Nanobody Edits Against a DUF402 Domain Protein, Compared One by One

The target is a DUF402 domain-containing protein from Mycobacterium paragordonae, and the binder is a nanobody of 122 residues. Both chains are numbered sequentially from their first residue.

Target sequence: MRAVDEYVVHPWGLYLARPTPGREQFHYLESWLLPSLGLRATVFHFNPGHERNHDFYLDIGEYTSGRTVWRSEDHYLDIEVRTGGGADLADVDELLDAVHQGLLSQDVAELAIRRAVTAIDGLARNGYDLAAWLTGKGMTLGWHASGAKTIPSQ

Starting design: QVQLQESGGGLVQAGGSLRLSCAASGTISSNNSMGWYRQAPGKERELVASISSSGRANYADSVKGRFTISRDNAKNTVYLQMNSLKPEDTAVYYCAVLFEDDETGDEIFIYWGQGTQVTVSS

The two are predicted to dock like this:
């Protein structure tokens, strides 16, 4: 187990931030778990020379809240968000391979696709601004460690 | 395992002050973040304040300017100074620490203390 550097717990979501020792690409991350949307939204703080062309990384999955444990189940799909620019869905082939191999049920794969479509539609209607979309849903996200591209939590 | 022991709660008149303490023991990294949460009867547990290992503090809007969080890293203890208390601050106050299981990536554990009652009379 690793200690997190900063966290906030809400009935609707969980924020965590921590260093990432031993990772070549990035040295810090911030994440929000959003059970109602089936999303984990992450800001990576990339090491020099490893920068990626996205502001947020969204992992599609099943996220379950609990008093003492929050659980995550990966459903393969992810979305790279460029604020004001676009959203790119990735790993559709991995999702389909998982269904073919029996690692994921067809019903869960259908849910993952619906969640991804809902996320992309919500982003598109809000200028690909994640904070604007989610604040409109009552889930105001704060981002602490990066500061540059985020809207502070209320 | 992590164990958290809160103390310092009690009965106080509106406008008064209390200081809560949370002593952490067990397997704890000095780089952890600690937080105070509160739960009134019939309500959800809500964030009051958190403090990072570097001393960076966050506060709920309802307590900004009245409450101050601080920590003593040598003692693995976090404090909540509560001033200008209101009846609305009446709750059980819980200390918490969060751990992520990076090996599997599937679980985030929240360790809670047993809680300390704060009662603010009008």
């Amino acid at each position: 187990m690793r200690a997190v550097d900063e966290y906030v717990v809400h009935p609707w979501g969980l924020y965590l931030a921590r260093p990432t020792p031993g990772r070549e690409q990035f040295h810090y991350l911030e994440s929000w778990l959003l059970p109602s949307l089936g999303l984990r939204a992450t800001v990576f703080h990339f090491n020099p020379g490893h920068e990626r062309n996205h502001d947020f990384y969204l992992d599609i999955g099943e996220y379950t809240s609990g008093r003492t444990v929050w659980r995550s189940e990966d459903h393969y799909l992810d979305i790279e968000v460029r604020t004001g620019g676009g959203a790119d869905l990735a790993d559709v082939d991995e999702l389909l391979d998982a269904v073919h191999q029996g690692l994921l049920s067809q019903d869960v794969a259908e849910l993952a696709i619906r969640r991804a479509v809902t996320a992309i539609d919500g982003l598109a209607r809000n200028g690909y601004d994640l904070a604007a979309w989610l604040t409109g849903k009552g889930m105001t996200l704060g981002w602490h460690a990066s500061g540059a591209k985020t809207i502070p939590s209320q | 395992q992590v164990q958290l022991q809160e103390s310092g709660g009690g009965l106080v008149q509106a406008g008064g002050s209390l200081r809560l303490s949370c002593a952490a023991s067990g397997t704890i990294s000095s780089n952890n973040s600690m937080g105070w949460y509160r739960q009134a009867p019939g309500k959800e547990r809500e964030l009051v304040a958190s403090i990072s290992s570097s001393g960076r503090a966050n506060y709920a809007d309802s307590v900004k300017g009245r409450f101050t969080i601080s920590r003593d890293n040598a003692k693995n203890t976090v404090y909540l100074q509560m001033n200008s208390l209101k009846p609305e601050d009446t709750a059980v106050y819980y200390c918490a620490v969060l751990f992520e299981d990076d090996e599997t990536g599937d679980e985030i554990f929240i360790y809670w203390g047993q809680g300390t009652q704060v009662t603010v009379s009008s």

No laboratory affinity measurement supports the outcomes below; they are predictions, and the structures are computed too.

In the starting model the binder lies against a target surface that mixes nonpolar residues (V4, Y7, V8, V9, L14, L16, L33, V69) with charged ones (R2, D5, E6, R71). All three binding loops take part. In CDR1, S33 packs on D5 and Y7 and hydrogen-bonds to V4 and D5. In CDR2, S52 packs on D5, while R56 forms salt bridges with D5 and E6. The long CDR3 supplies the rest: D102 pairs with R2, E107 pairs with R71, I108 packs among L14, L16 and L33, and I110 packs on V9 and T68. Several CDR3 residues also bond to the target backbone to backbone. Each variant below is compared with the reference, the best-ranked design up to that point.

The first variant is S50F, in CDR2. It ranks worse than the starting design, which stays the reference. S50 has no steady contact with the target, whereas F50 packs on D5, E6 and Y7. In the same model S33 loses its contacts with D5, and R56 loses its salt bridge with E6. A large aromatic ring probably disturbs its neighbors more than its own packing repays.

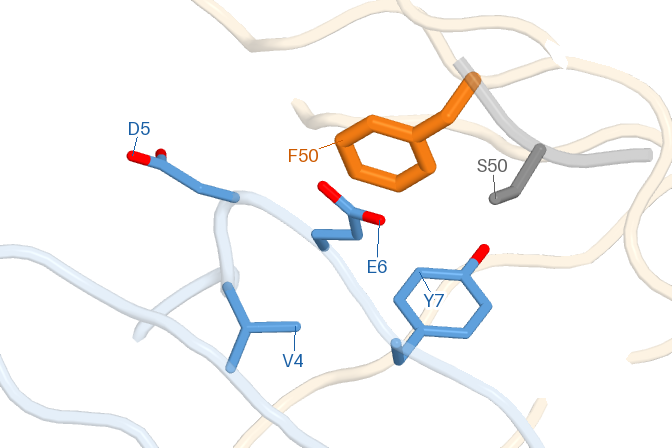
Close-up of S50F, with the old side chain gray, the new one orange, and target residues V4, D5, E6 and Y7 blue. Here and below, any dashes link polar atoms that lie close in one sampled model; a bond that most other predictions lack is treated as absent in the text.

The next variant, S33K, changes the CDR1 residue that touches V4, D5 and Y7. The predicted loss is large, and the reference is unchanged. The model cannot place K33 with confidence, so there are no new contacts to read. Lysine's charge might seem to suit D5 and E6, but a long side chain is probably a poor replacement for a small one here.

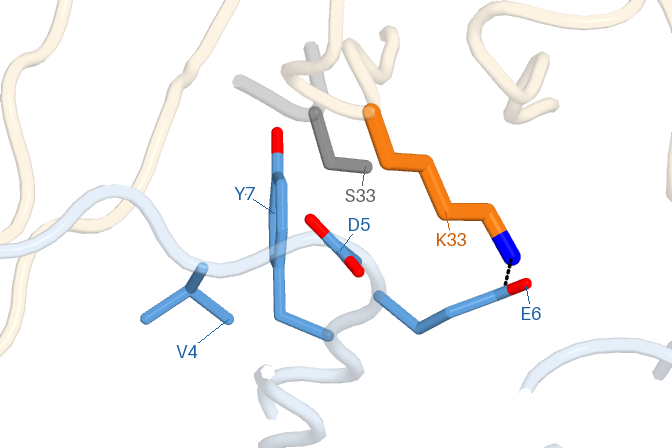
Close-up of S33K, with target residues V4, D5, E6 and Y7.

D102S shortens an acidic CDR3 side chain and removes its charge. This variant ranks better and becomes the reference. The result is surprising from the contacts alone, since D102 had a salt bridge with the target's R2 and S102 only packs on M1. The whole pose shifts: R56 now packs on D5, E100 hydrogen-bonds to Y7 and I108 packs on Y7, while S33 loses its contacts with D5 and G35 its backbone bond to Y7. These exchanges do not clearly explain the gain.

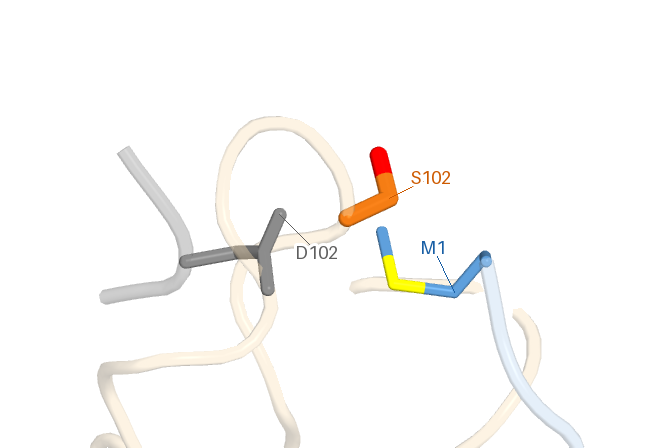
Close-up of D102S, with the old binder laid onto the new pose and target residue M1 shown.

Two edits come together in R56H + D106N, one in CDR2 and one in CDR3. The pair is more likely to bind, by the model, and both edits are carried forward. H56 still packs on the target's D5 but gives up the salt bridge R56 made there. N106 keeps the backbone-to-backbone bond with S72 that D106 had. E100 loses its hydrogen bond to Y7. Nothing in these contacts accounts for the improvement, and the pair does not show which edit matters.

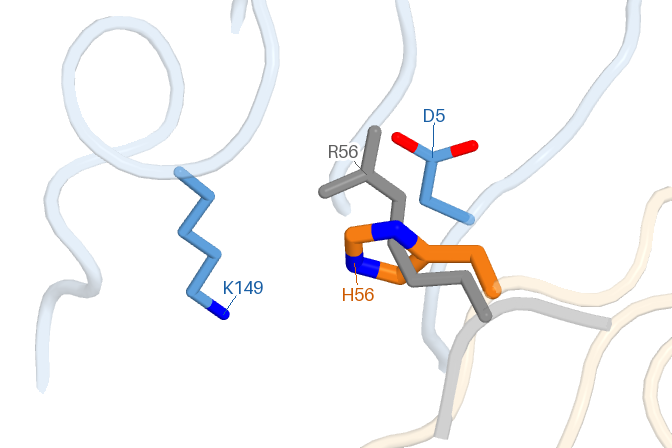
Close-up of the R56H edit, with target residues D5 and K149.

I108G strips the side chain from a CDR3 residue that, in the reference, packs on Y7 and L14 and bonds backbone to backbone with W70. The variant ranks far worse, and the reference stands. G108 has no dependable placement in the model. Glycine has no side chain with which to cover those nonpolar neighbors, which probably explains much of the loss.

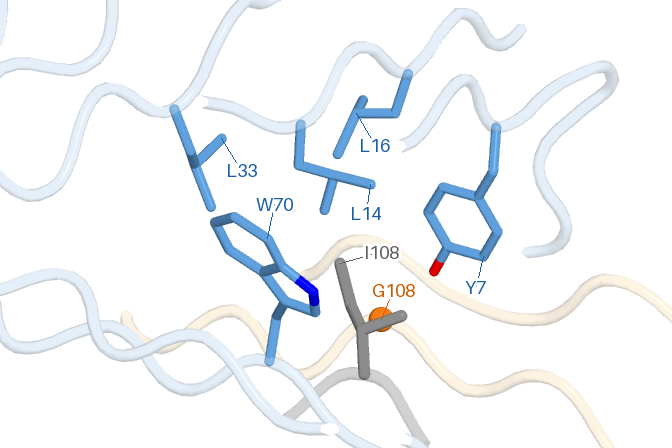
Close-up of I108G, with target residues Y7, L14, L16, L33 and W70.

S52D + E107G alters CDR2 and CDR3 at once. It is much less likely to bind, by the model, and is not adopted. In the reference S52 packs on D5, while E107 packs on V69 and R71 and forms a salt bridge with R71. Neither replacement is placed confidently. D52 would bring a negative charge toward another at D5, and G107 cannot pair with R71; either could be costly, and the pair cannot separate them.

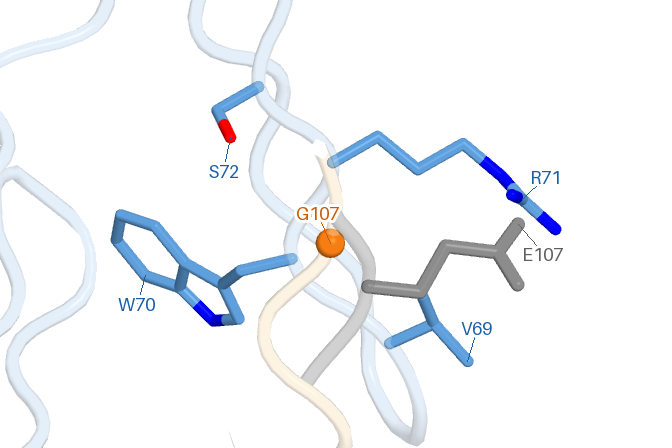
Close-up of the E107G edit, with target residues V69, W70, R71 and S72.

G105A + E107N makes two CDR3 changes. The predicted loss is again large, so the reference is kept. N107 still packs on V69 and R71, but being uncharged it cannot keep the salt bridge with R71. Residue 105 makes only slight contact either way, with R2 before and S72 after. Elsewhere, N31 loses its packing on R2 and A3, and Y37 its bond to the backbone of V9. The missing charge pair is a likely contributor, though the alanine may share the blame.

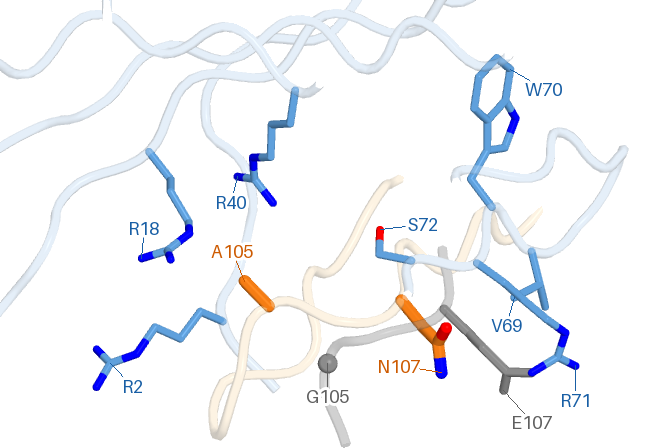
Close-up of E107N and G105A, with target residues R2, R18, R40, V69, W70, R71 and S72.

S29T adds a single methyl group in CDR1. The variant ranks worse, and the reference remains. S29 only grazes M1, and T29 has no lasting contact. The larger differences lie in CDR3, where E100 loses its salt bridge with R2 and S102 its packing on M1. Those losses may account for the drop, although how so small an edit causes them is not clear.

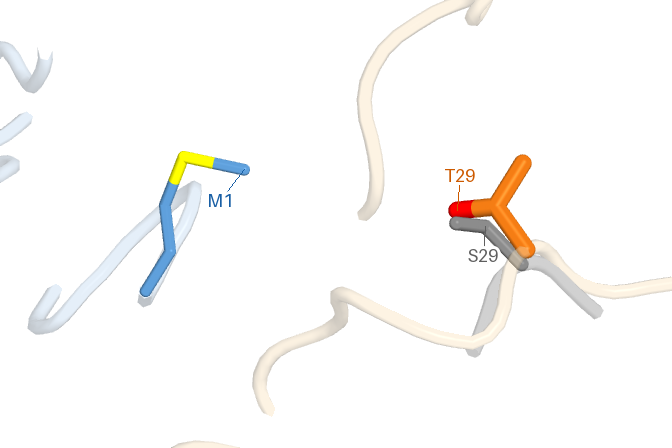
Close-up of S29T, with target residue M1.

S102T + I108G joins a slight enlargement at one CDR3 position to the loss of a side chain at another. It ranks far worse and is set aside. S102 packs on M1, and I108 on Y7 and L14; neither new residue has a trustworthy position. Since I108G alone already brought a large predicted loss, it probably dominates here, and the effect of T102 cannot be read.

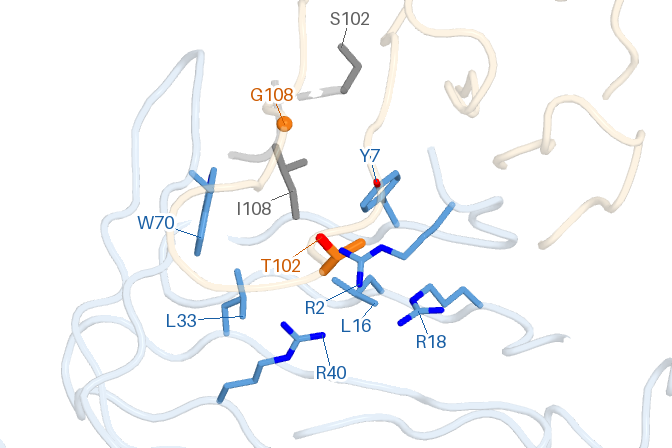
Close-up of I108G and S102T, with the variant laid onto the earlier design's pose and target residues R2, Y7, L16, R18, L33, R40 and W70.

S33V returns to the CDR1 position and replaces a small polar side chain with a compact nonpolar one. The predicted gain is large, and V33 joins the reference. S33 was packing only on Y7; V33 packs on V4, E6 and Y7. N31 loses its packing on A3. The likely reason is that valine offers more nonpolar surface to V4 and Y7 while staying small.

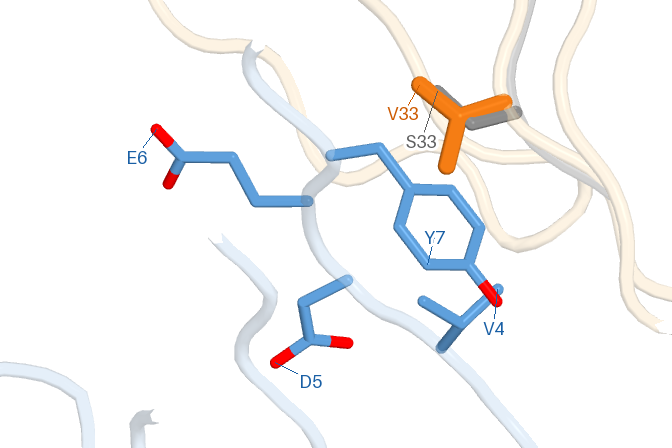
Close-up of S33V, with target residues V4, D5, E6 and Y7.

S29D + F99V changes one residue in CDR1 and one in CDR3. The variant ranks about level with the reference, which is retained. D29 gives up the faint contact S29 had with M1, and V99 touches Y7 as lightly as F99 did. W112 gains packing on R67 and a hydrogen bond to its backbone. Both positions sit at the margin of the interface, so little change is unsurprising, though two opposing effects could also cancel.

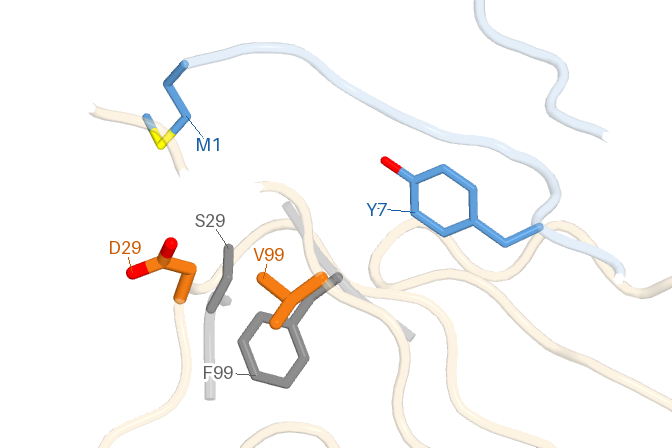
Close-up of S29D and F99V, with target residues M1 and Y7.

S52G + I108L trims a CDR2 side chain and swaps one nonpolar CDR3 residue for another. It ranks far worse, leaving the reference in place. L108 keeps every listed contact of I108: the packing on Y7 and L14 and the backbone bonding with W70. G52, by contrast, only brushes V4 and D5 where S52 packed on D5. That lost packing may matter, but leucine's different shape could too, and the pair does not decide between them.

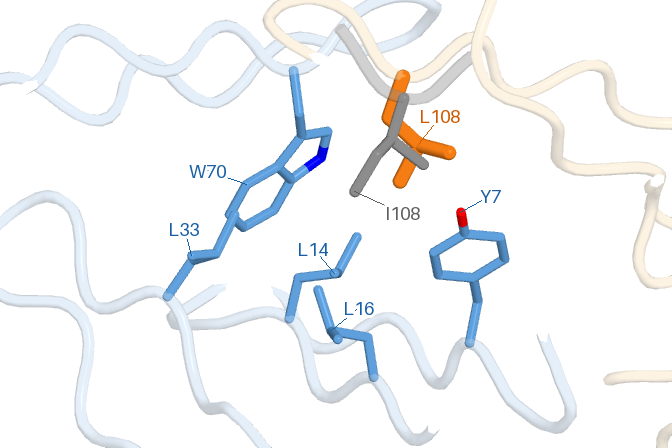
Close-up of the I108L edit, with target residues Y7, L14, L16, L33 and W70.

V33Y puts a large aromatic residue at the CDR1 position. By the model it is much less likely to bind, and V33 stays. Y33 packs on D5, E6 and Y7 but no longer on V4. E100 gains a hydrogen bond to Y7 and Y111 packs on T68, while N31 loses R2 and S52 loses D5. The new contacts do not make up the difference, and the ring is probably too big for this spot.

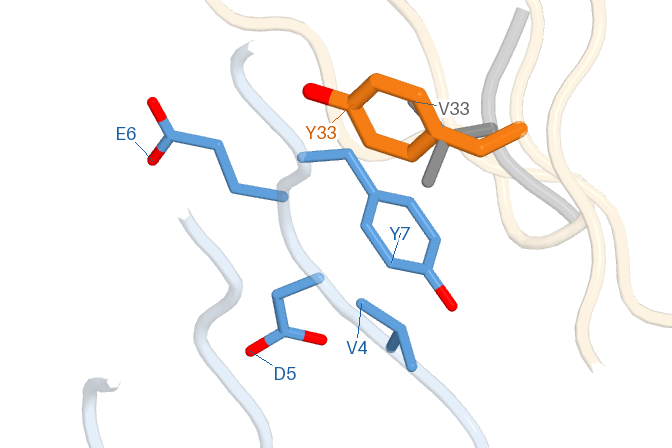
Close-up of V33Y, with target residues V4, D5, E6 and Y7.

S52Y tests a similar increase in size in CDR2. A large predicted loss follows, and S52 is kept. S52 packs on the target's D5, whereas the model gives no reliable position for Y52. The simplest inference is that the space beside D5 does not readily take a bulky ring.

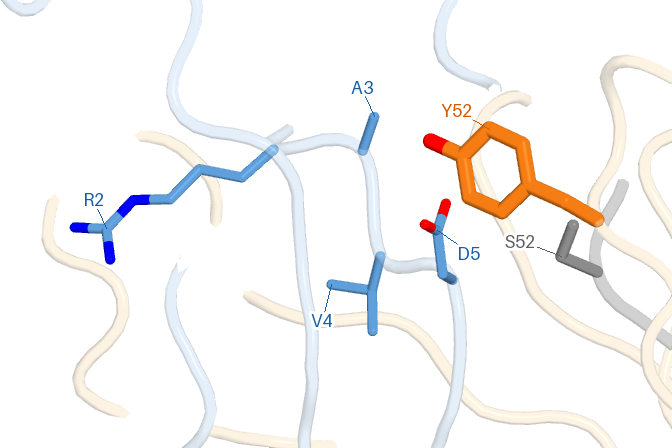
Close-up of S52Y, with target residues R2, A3, V4 and D5.

N32K introduces a positive charge in CDR1. The variant ranks worse, so the reference is unchanged. N32 has only a light touch on V4, and K32 holds no stable contact at all. V33 loses its packing on E6, and E107 its packing on V69. A long charged side chain probably gains little beside a nonpolar residue such as V4.

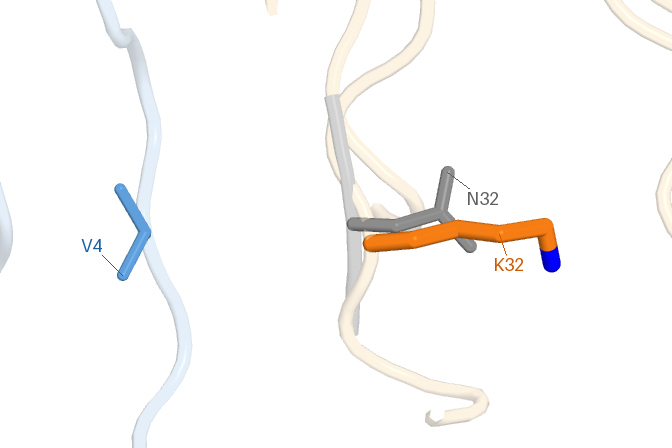
Close-up of N32K, with target residue V4.

S50L + N58L places two nonpolar residues in CDR2. The ranking hardly moves, and the reference is retained. L50 packs on E6, which S50 only skimmed. L58 also packs on E6 but loses the hydrogen bond N58 made to it. H56 now bonds to E6 and packs on it, and L98 packs on V9. These gains may offset the lost bond, leaving no net benefit.

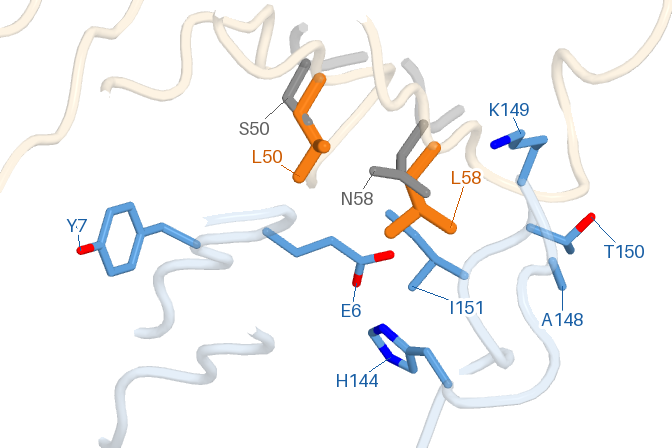
Close-up of N58L and S50L, with target residues E6, Y7, H144, A148, K149, T150 and I151.

S52N lengthens the CDR2 side chain modestly and keeps it polar. The result is about even with the reference, which does not change. N52 still packs on D5 and adds hydrogen bonds to D5 and to the backbone of V4. V33, however, loses its packing on E6. The new polar contacts may simply balance that loss.

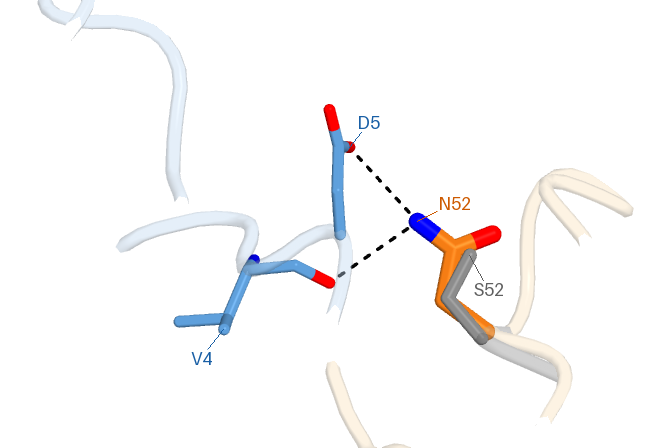
Close-up of S52N, with target residues V4 and D5.

H56R restores the starting residue at this CDR2 position, now with V33 and the other adopted edits present. No clear predicted difference results, and H56 stays. R56 packs on D5 as H56 does and regains the salt bridge with it. L98 also packs on V9, and G105 makes a backbone hydrogen bond to R2. Why these additions bring no gain is not evident from the contacts.

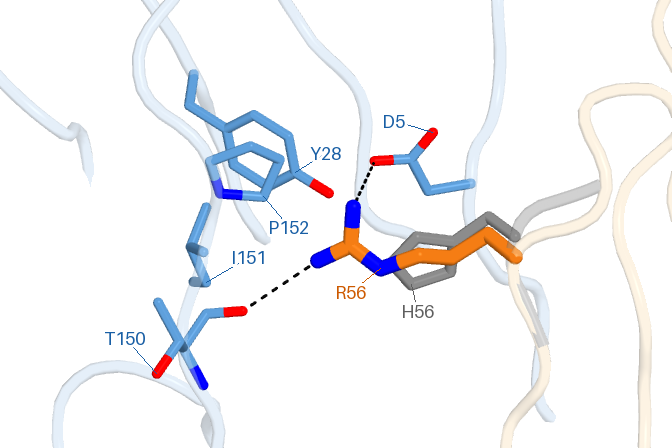
Close-up of H56R, with target residues D5, Y28, T150, I151 and P152.

The best-ranked design therefore carries S33V, R56H, D102S and D106N, and it ranks far better than the starting design.

Final design: QVQLQESGGGLVQAGGSLRLSCAASGTISSNNVMGWYRQAPGKERELVASISSSGHANYADSVKGRFTISRDNAKNTVYLQMNSLKPEDTAVYYCAVLFEDSETGNEIFIYWGQGTQVTVSS

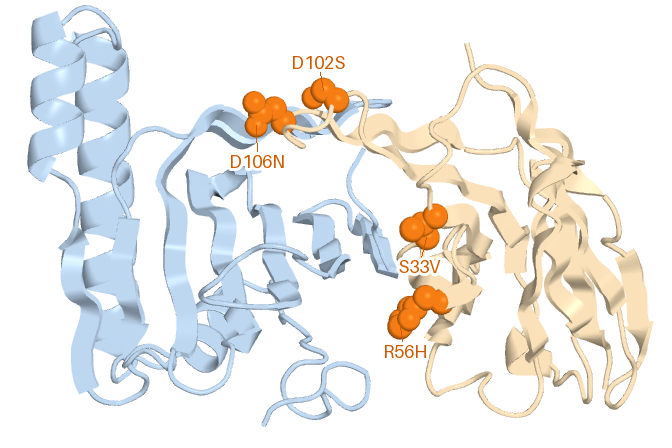
The whole final complex, with the target pale blue, the binder pale orange, and the side chains that differ from the start shown as orange spheres.

Taken together, the predictions favor a binder that meets this target with compact side chains in CDR1 and CDR2 and a firmly anchored CDR3. Position 33 calls for something small and nonpolar against V4 and Y7: valine far outranks serine, while lysine and tyrosine fare badly. Position 52, beside D5, favors a small polar residue; serine and asparagine rank alike, tyrosine is costly, and aspartate and glycine are doubtful because each was tested with another edit. At position 108 a bulky nonpolar side chain should cover Y7 and L14; glycine fails there alone, and leucine remains unresolved. An acid at position 107 is probably worth keeping opposite R71, though both of its replacements came with a second edit. Position 56 accepts histidine or arginine, so a salt bridge to D5 is not essential, and serine at 102 outranks an aspartate that paired with R2. What to avoid is bulk at 33 or 52, an aromatic ring at 50, lysine at 32, and the assumption that every added contact improves predicted binding.